The target is a bacterial DUF4406 domain-containing protein: MENKMCYICSPYRGHVEDNVAYAKELTRVALDNGYAPVTPHLYLTQVLDESNPEQRKIGMAAGIEILKQCQYILIGSRKGLSEGMLDEIEEAYDAGLIELAITKHGLEKVYKGGQDEKVF

The starting binder is a nanobody, numbered sequentially along its chain: QVQLQESGGGLVQPGGSLRLSCAASGFTISTYDMGWFRQAPGKEREFVAASYSRYGSTNYADSVKGRFTISTDNAKNTVYLQMNSLNSGDTAVYYCAATEAGAVRVRRPEYVSYWGQGTQVTVSS

Folding the sequences together gives this model.
């Protein structure tokens, strides 16, 4: 059975309102293309204080565990890559997730990490 | 045959600037993640800066953020490190690093595929 879970990788810290709107946009794009999006910084930040170093570590660790359960990752790079996003991208590569990109035709596979690495 | 050749190192006064160059041959830098590391005597090689070609993004060590800038010139197949506001803590051998573009790993020395020979930067105090 195909795993449709798609991790949404986008910034949160900084311009939080704009970053939340962008994460919602990416989440909707994944839904519209038949994926099951997972966007932890839309909800983990509701119960964790990102300014507290220990709580940030807990949130990052939880996000990585969730990411490892996904088959796909959608990377929102329009605003650049934050340090947290770089960590998530590395983990996605190690776990063999397939990167999706937004194109004029919807979402397309562009890269697969892990031992079966390829560029589509 | 892959080669990375650094240049531009030298002796500079505190507060001064230098621009390091790394000319690549045997591969096209636009398909690689490129980075800079440095190693001071008696210390481990540490990350300085990276350029991630797939995402058009850069990343810097905290100790150099705001002072150093990594850039690339695809026509010359060369990556640069502009170093401003230098201090004695920047004294080190600087190494160019490369790995095939992908999981933004050039910032991790264990995943670097190719290293340059290094160029010495000395900030006199």
């Amino acid at each position: 059975m195909e795993n449709k879970m798609c991790y949404i990788c986008s910034p949160y810290r900084g311009h939080v309102e704009d970053n939340v709107a962008y994460a919602k946009e990416l989440t909707r794009v994944a839904l519209d293309n038949g994926y099951a999006p997972v966007t932890p910084h839309l909800y983990l930040t509701q119960v964790l204080d990102e300014s507290n170093p220990e709580q940030r570590k807990i949130g990052m660790a939880a996000g990585i565990e969730i990411l490892k359960q996904c088959q796909y990752i959608l990377i929102g790079s329009r605003k650049g890559l934050s340090e947290g996003m770089l960590d998530e991208i590395e983990e996605a590569y190690d776990a063999g997730l397939i990167e999706l990109a937004i194109t004029k035709h919807g979402l397309e596979k562009v890269y697969k990490g892990g031992q079966d690495e390829k560029v589509f | 045959q892959v080669q990375l050749q650094e240049s531009g190192g030298g002796l500079v006064q505190p507060g001064g600037s230098l621009r390091l160059s790394c000319a690549a041959s045997g591969f096209t830098i636009s398909t690689y993640d490129m980075g800079w590391f440095r190693q001071a005597p008696g210390k481990e090689r540490e990350f300085v800066a990276a350029s991630y070609s797939r995402y058009g993004s850069t990343n810097y060590a905290d100790s150099v953020k705001g002072r150093f800038t990594i850039s690339t010139d695809n026509a010359k197949n060369t990556v640069y490190l502009q170093m401003n506001s230098l201090n004695s803590g920047d004294t080190a051998v600087y190494y160019c690093a490369a790995t095939e573009a992908g999981a933004v790993r050039v910032r991790r020395p264990e995943y670097v595929s190719y290293w340059g020979q290094g160029t010495q930067v000395t900030v006199s105090s």

The site is largely helical. It combines the target's acidic E83, D87, E90, D94 and E99 with its hydrophobic I75, L81, L86, I89 and Y93, and the nanobody meets it with CDR2 and CDR3. All structures and binding effects here are computed, not measured. Each mutant is compared with the template, the best design so far. Replaced residues belong to the nanobody, and the residues they touch to the target.

What happens with G102→M and R107→L together? In CDR3, G102 has no steady contact, while R107 rests on L86 and forms salt bridges with D87 and E90.

Prediction: Binding is greatly diminished, and no reliable pose emerges. Leucine cannot pair with acids, a plausible cause, though either replacement could contribute.

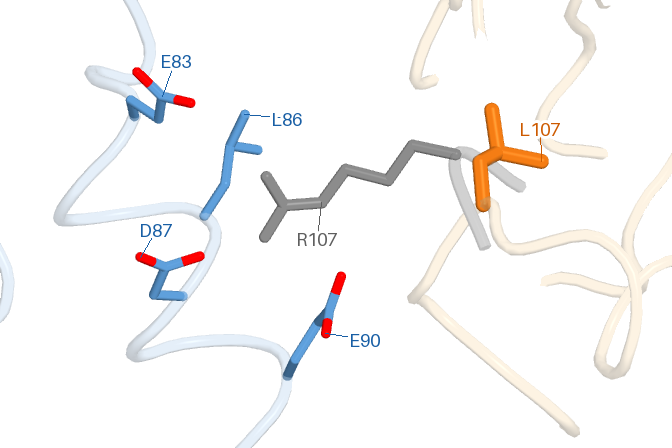
R107→L, overlaid on the template's pose near target E83, L86, D87 and E90, with the old side chain gray, the new one orange and target residues blue. Each close-up shows one of several predicted models, with close polar atoms joined by dashes; the description keeps to bonds found in a majority of the models.

What about R107→M alone, at that same contact with L86, D87 and E90?

Prediction: The effect is strongly negative, again without a dependable pose. Methionine is long and flexible like arginine, so the missing charge is the likely problem.

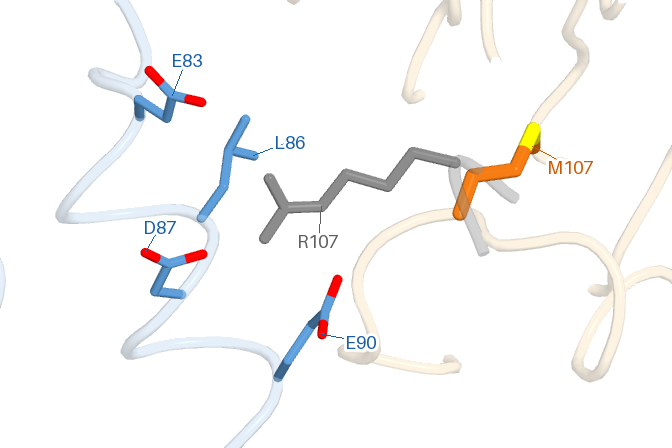
R107→M, overlaid on the template's pose near target E83, L86, D87 and E90.

How does R54→Y fare? This CDR2 arginine pairs with E99 and leans on the target's Y111.

Prediction: Binding is essentially unchanged, and the template stays. Y54 lies against E99 and V110, and the nanobody's S57 gains a hydrogen bond to the L81 backbone. These contacts may offset the lost salt bridge.

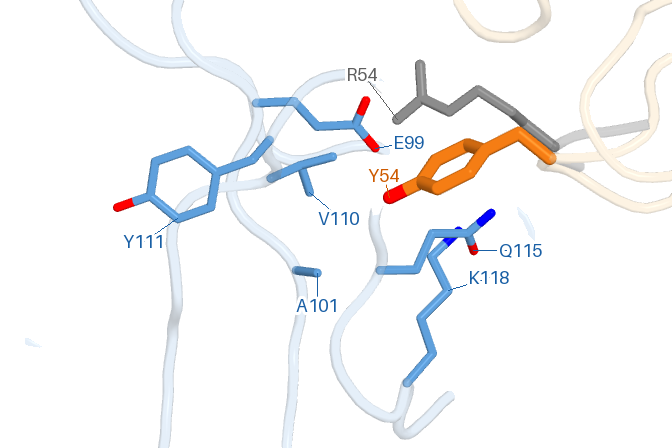
R54→Y, with target E99, V110 and Y111.

What follows from S57→W with G102→M? S57, in CDR2, touches L81, and G102 has no regular partner.

Prediction: Binding falls sharply. W57 reaches I75, S77, L81 and I89, hydrogen-bonding to S77, and M102 meets K112. But the pose shifts: the nanobody's Y55 loses I75 and L81, and its R108 loses the bridge to D87. Tryptophan may be crowding Y55 out.

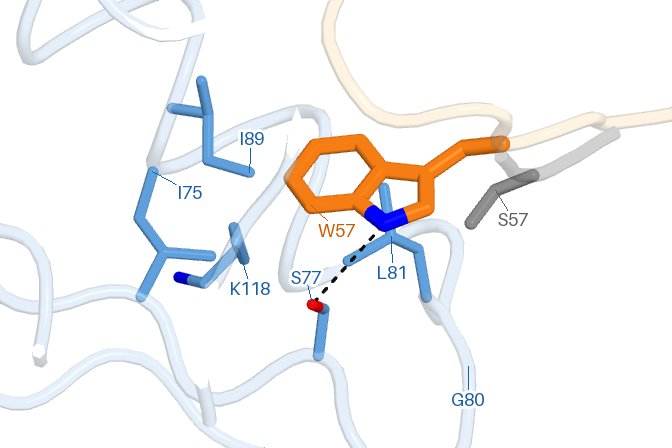
S57→W, with target I75, S77, L81 and I89.

What does R107→S do, putting a small polar group where arginine meets L86, D87 and E90?

Prediction: The effect is negative. Serine makes no lasting contact, and the neighboring nanobody R108 also lets go of D87. The loss is milder than with methionine, perhaps because serine places no greasy group among the acids.

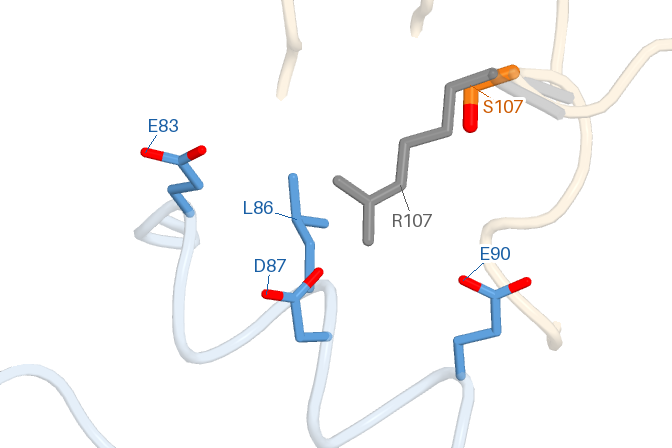
R107→S, with target E83, L86, D87 and E90.

And S57→Y by itself, where serine touches L81?

Prediction: This replacement greatly diminishes binding and leaves no credible pose. Taken with the tryptophan mutant, it suggests there is little room for a ring here.

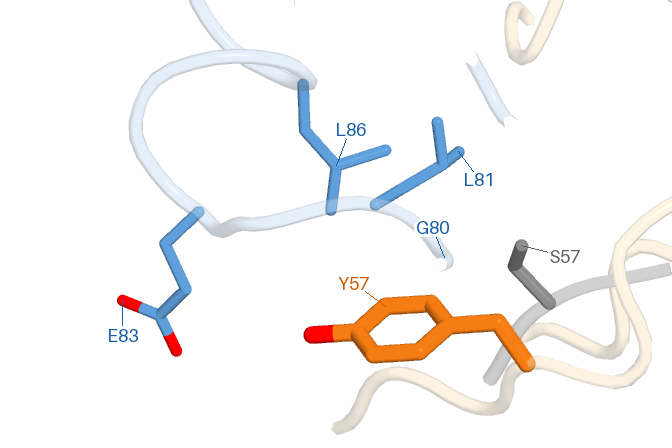
S57→Y, with target G80, L81, E83 and L86.

What comes of Y52→D with A103→H? Y52 in CDR2 lies on L86, and A103 in CDR3 on Y93.

Prediction: The effect is strongly negative, and the pose is uncertain. Aspartate brings negative charge to a leucine surrounded by acids, and histidine adds bulk beside Y93. Either could be responsible.

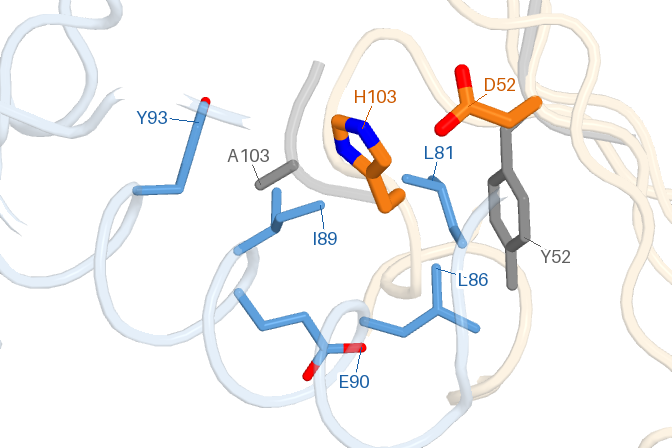
Y52→D and A103→H, overlaid on the template's pose near target L86, I89, E90 and Y93.

What if A103→G is paired with Y111→R? A103 rests on Y93, while the nanobody's Y111, in CDR3, makes no consistent contact.

Prediction: The pair boosts binding and becomes the template. G103 only grazes I89, E90 and Y93. R111 forms a salt bridge with D94, and the nanobody's R105 moves from D94 to E117. Engaging another acid may explain the gain, although neither replacement is tested alone.

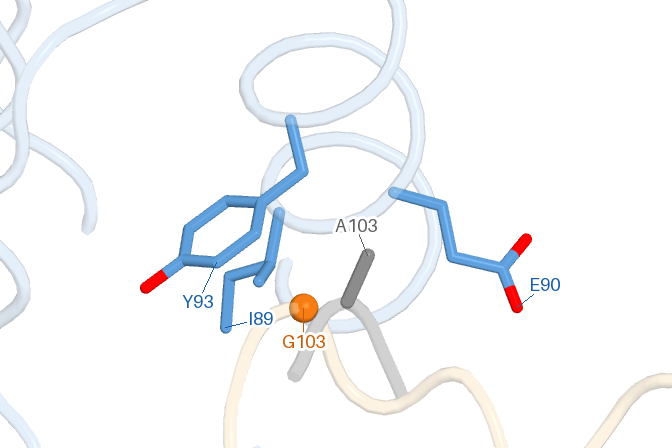
A103→G, with target I89, E90 and Y93.

What is the effect of G102→R, now that this glycine brushes Y93?

Prediction: It is positive, and this mutant takes over as the template. R102 lies against the target's Y111 without forming a salt bridge. Arginine often sits well on aromatic rings, and its charge may also suit this acidic surface.

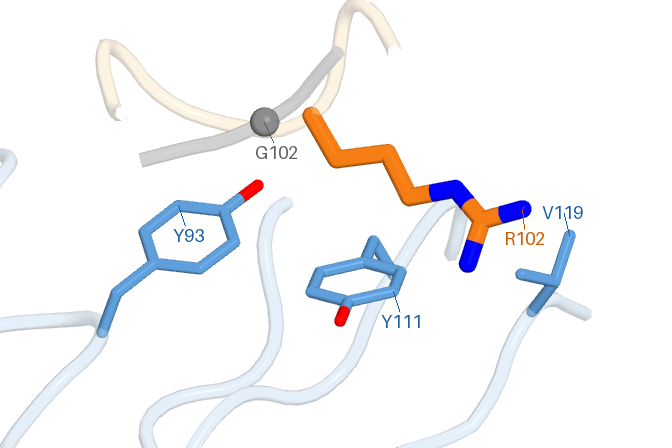
G102→R, with target Y93, Y111 and V119.

How do R54→K and R102→M fare together? R54 pairs with E99, and R102 touches the target's Y111.

Prediction: Binding is diminished. K54 keeps the E99 bridge and adds a hydrogen bond to Y93, while M102 contacts Y93 and K112. Since position 54 tolerated even tyrosine, losing R102 is the likelier cause, though it is not isolated.

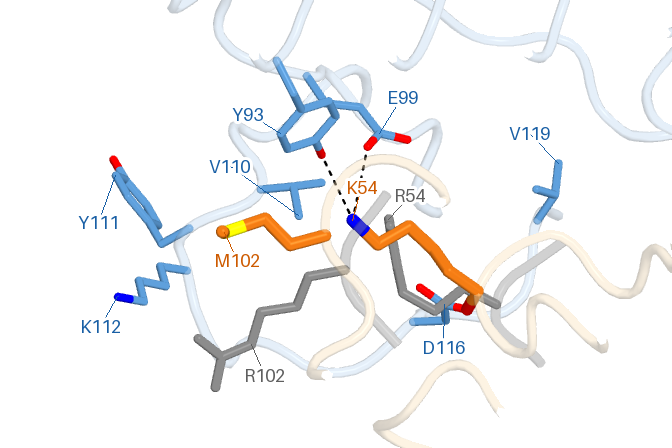
R54→K and R102→M, with target Y93, E99, Y111 and K112.

What about two tyrosines, N59→Y and G103→Y? N59, in CDR2, sits on L86, and G103 skims I89 and Y93.

Prediction: Binding drops steeply. Y59 touches E83 and L86, while Y103 meets the target's Y111 and E117, hydrogen-bonding to the latter. The nanobody's Y52, S57 and V104 gain contacts too, so the contacts do not explain the loss.

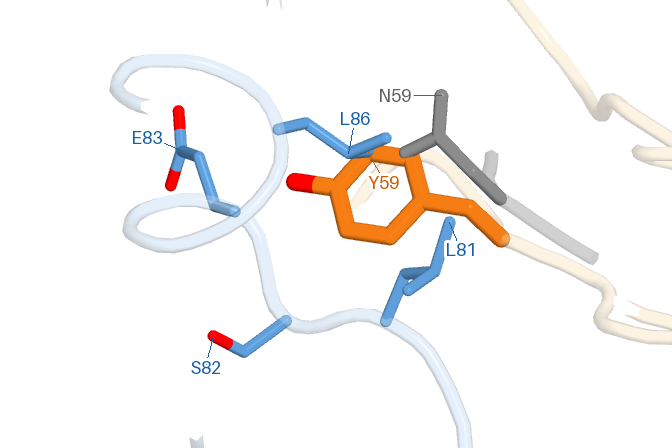
N59→Y, with target L81, E83 and L86.

What happens when R102→M accompanies R105→V? These arginines meet the target's Y111 and E117, respectively, R105 through a salt bridge.

Prediction: The effect is strongly negative. The pose moves, M102 spreads over Y93, E99, V110, Y111 and K112, and V105 scarcely reaches E90. Broader hydrophobic contact apparently cannot make up for two lost positive charges.

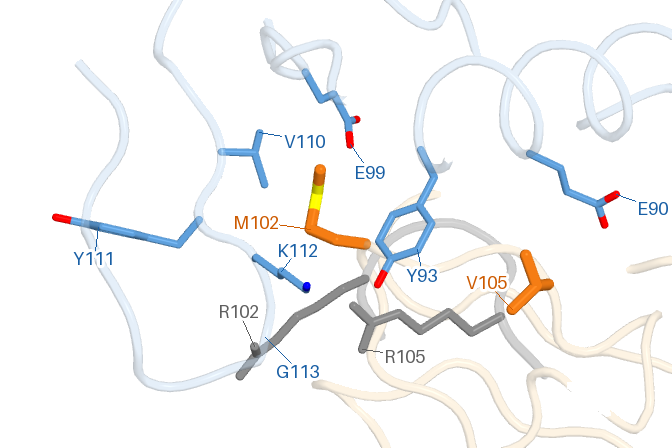
R102→M and R105→V, with target E90, Y93, E99, V110, Y111 and K112.

Where do Y55→T and S57→V lead? Y55, in CDR2, nestles against I75, S77, L81 and E99, with a hydrogen bond to E99, and S57 touches L81.

Prediction: Binding suffers badly, and no trustworthy pose is found. Threonine is probably too short to do tyrosine's work, and branched valine may add to the damage.

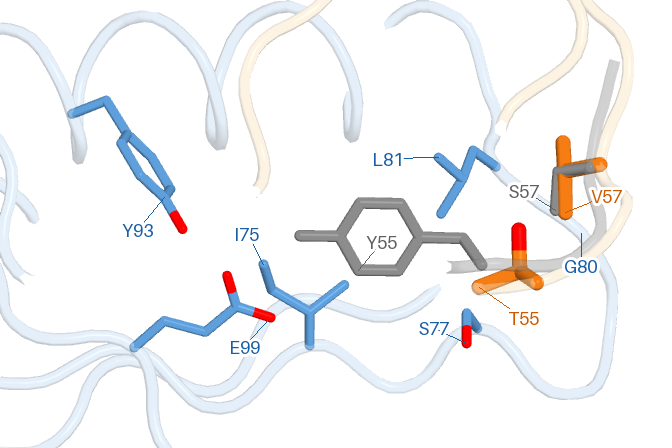
Y55→T and S57→V, overlaid on the template's pose near target I75, S77, L81 and E99.

What results from R102→L with R107→S? R102 touches the target's Y111, and R107 now bridges E83, D87 and E90 while resting on L86.

Prediction: The pair greatly diminishes binding. L102 meets Y93 and E99, and S107 has no stable partner. In a shifted pose, the nanobody's R105 moves to L86 and D87, while its N59 and V104 leave L86. R107 may therefore help hold both loops in place.

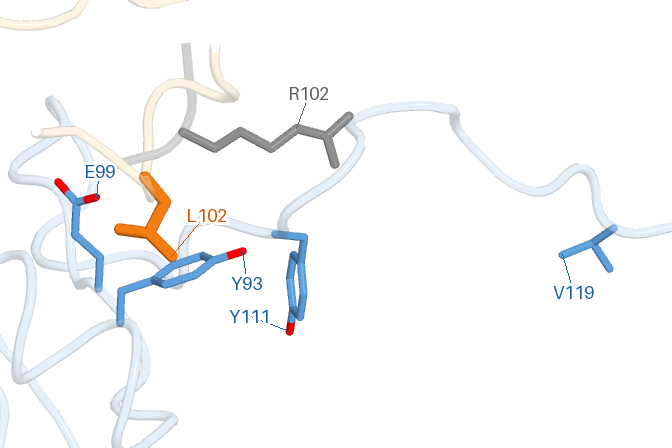
R102→L, with target Y93, E99 and Y111.

What does N59→R do, where asparagine lies on L86?

Prediction: Its effect is strongly negative. R59 keeps L86 and bridges E83, D87 and E90, but the pose shifts, and the nanobody's Y55, S57 and V104 lose E99, L81 and L86, respectively. R107 already serves those acids in the template, so the new side chain may displace the binder in reaching them.

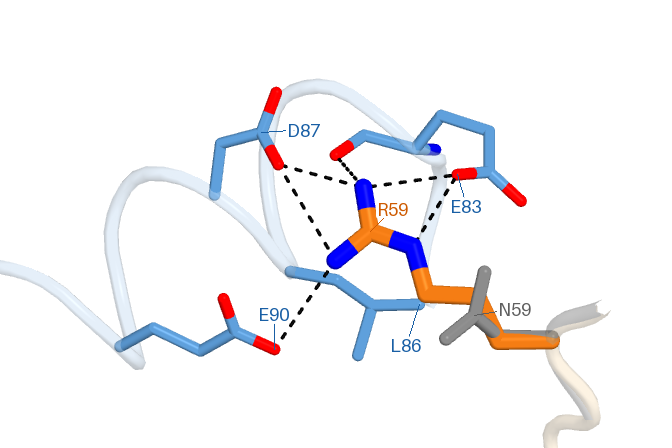
N59→R, with the old binder overlaid on the new pose near target E83, L86, D87 and E90.

How does S57→D fare, at serine's contact with L81?

Prediction: Binding is diminished. D57 touches G80 and L81 and hydrogen-bonds to the L81 backbone, while the nanobody's R54 gains V110. Negative charge near an acidic surface may cost more than these contacts return.

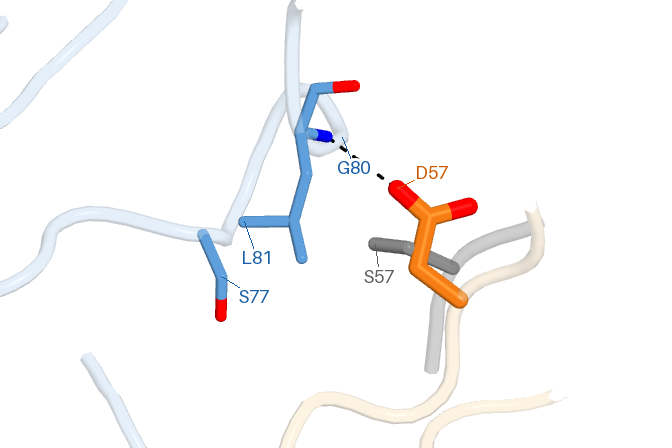
S57→D, with target S77, G80 and L81.

The best design overall carries G102→R, A103→G and Y111→R. It has a confidently modelled interface and is predicted to bind better than the starting nanobody: QVQLQESGGGLVQPGGSLRLSCAASGFTISTYDMGWFRQAPGKEREFVAASYSRYGSTNYADSVKGRFTISTDNAKNTVYLQMNSLNSGDTAVYYCAATEARGVRVRRPERVSYWGQGTQVTVSS

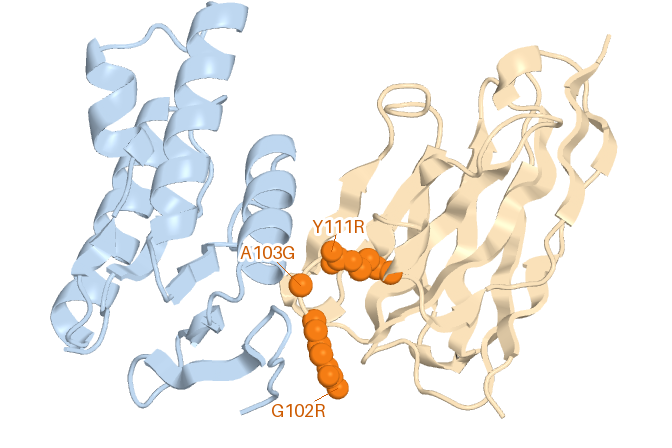
The final complex, with the target pale blue, the binder pale orange and the side chains that differ from the start as orange spheres.

What does this target want from a binder? The predictions favor well-placed arginines in CDR3. The clearest case is R107, facing the target's E83, D87 and E90. Alongside it, R108 pairs with E90, R111 with D94 and R105 with E117, while R102 rests on the target's Y111.

The modelled interface also keeps the target's hydrophobic patch covered, with the nanobody's Y55 on I75 and L81 and its Y52, N59 and V104 on L86. The predictions favor small residues at binder positions 57 and 103, serine and glycine, though the evidence at 103 comes only from paired replacements. Position 54 accepts arginine or tyrosine.

They disfavor trading CDR3 arginines for uncharged residues, placing a ring or an acid at 57, and enlarging 59. Added contacts, even salt bridges, are not predicted to help when they pull the binder away from those it already makes.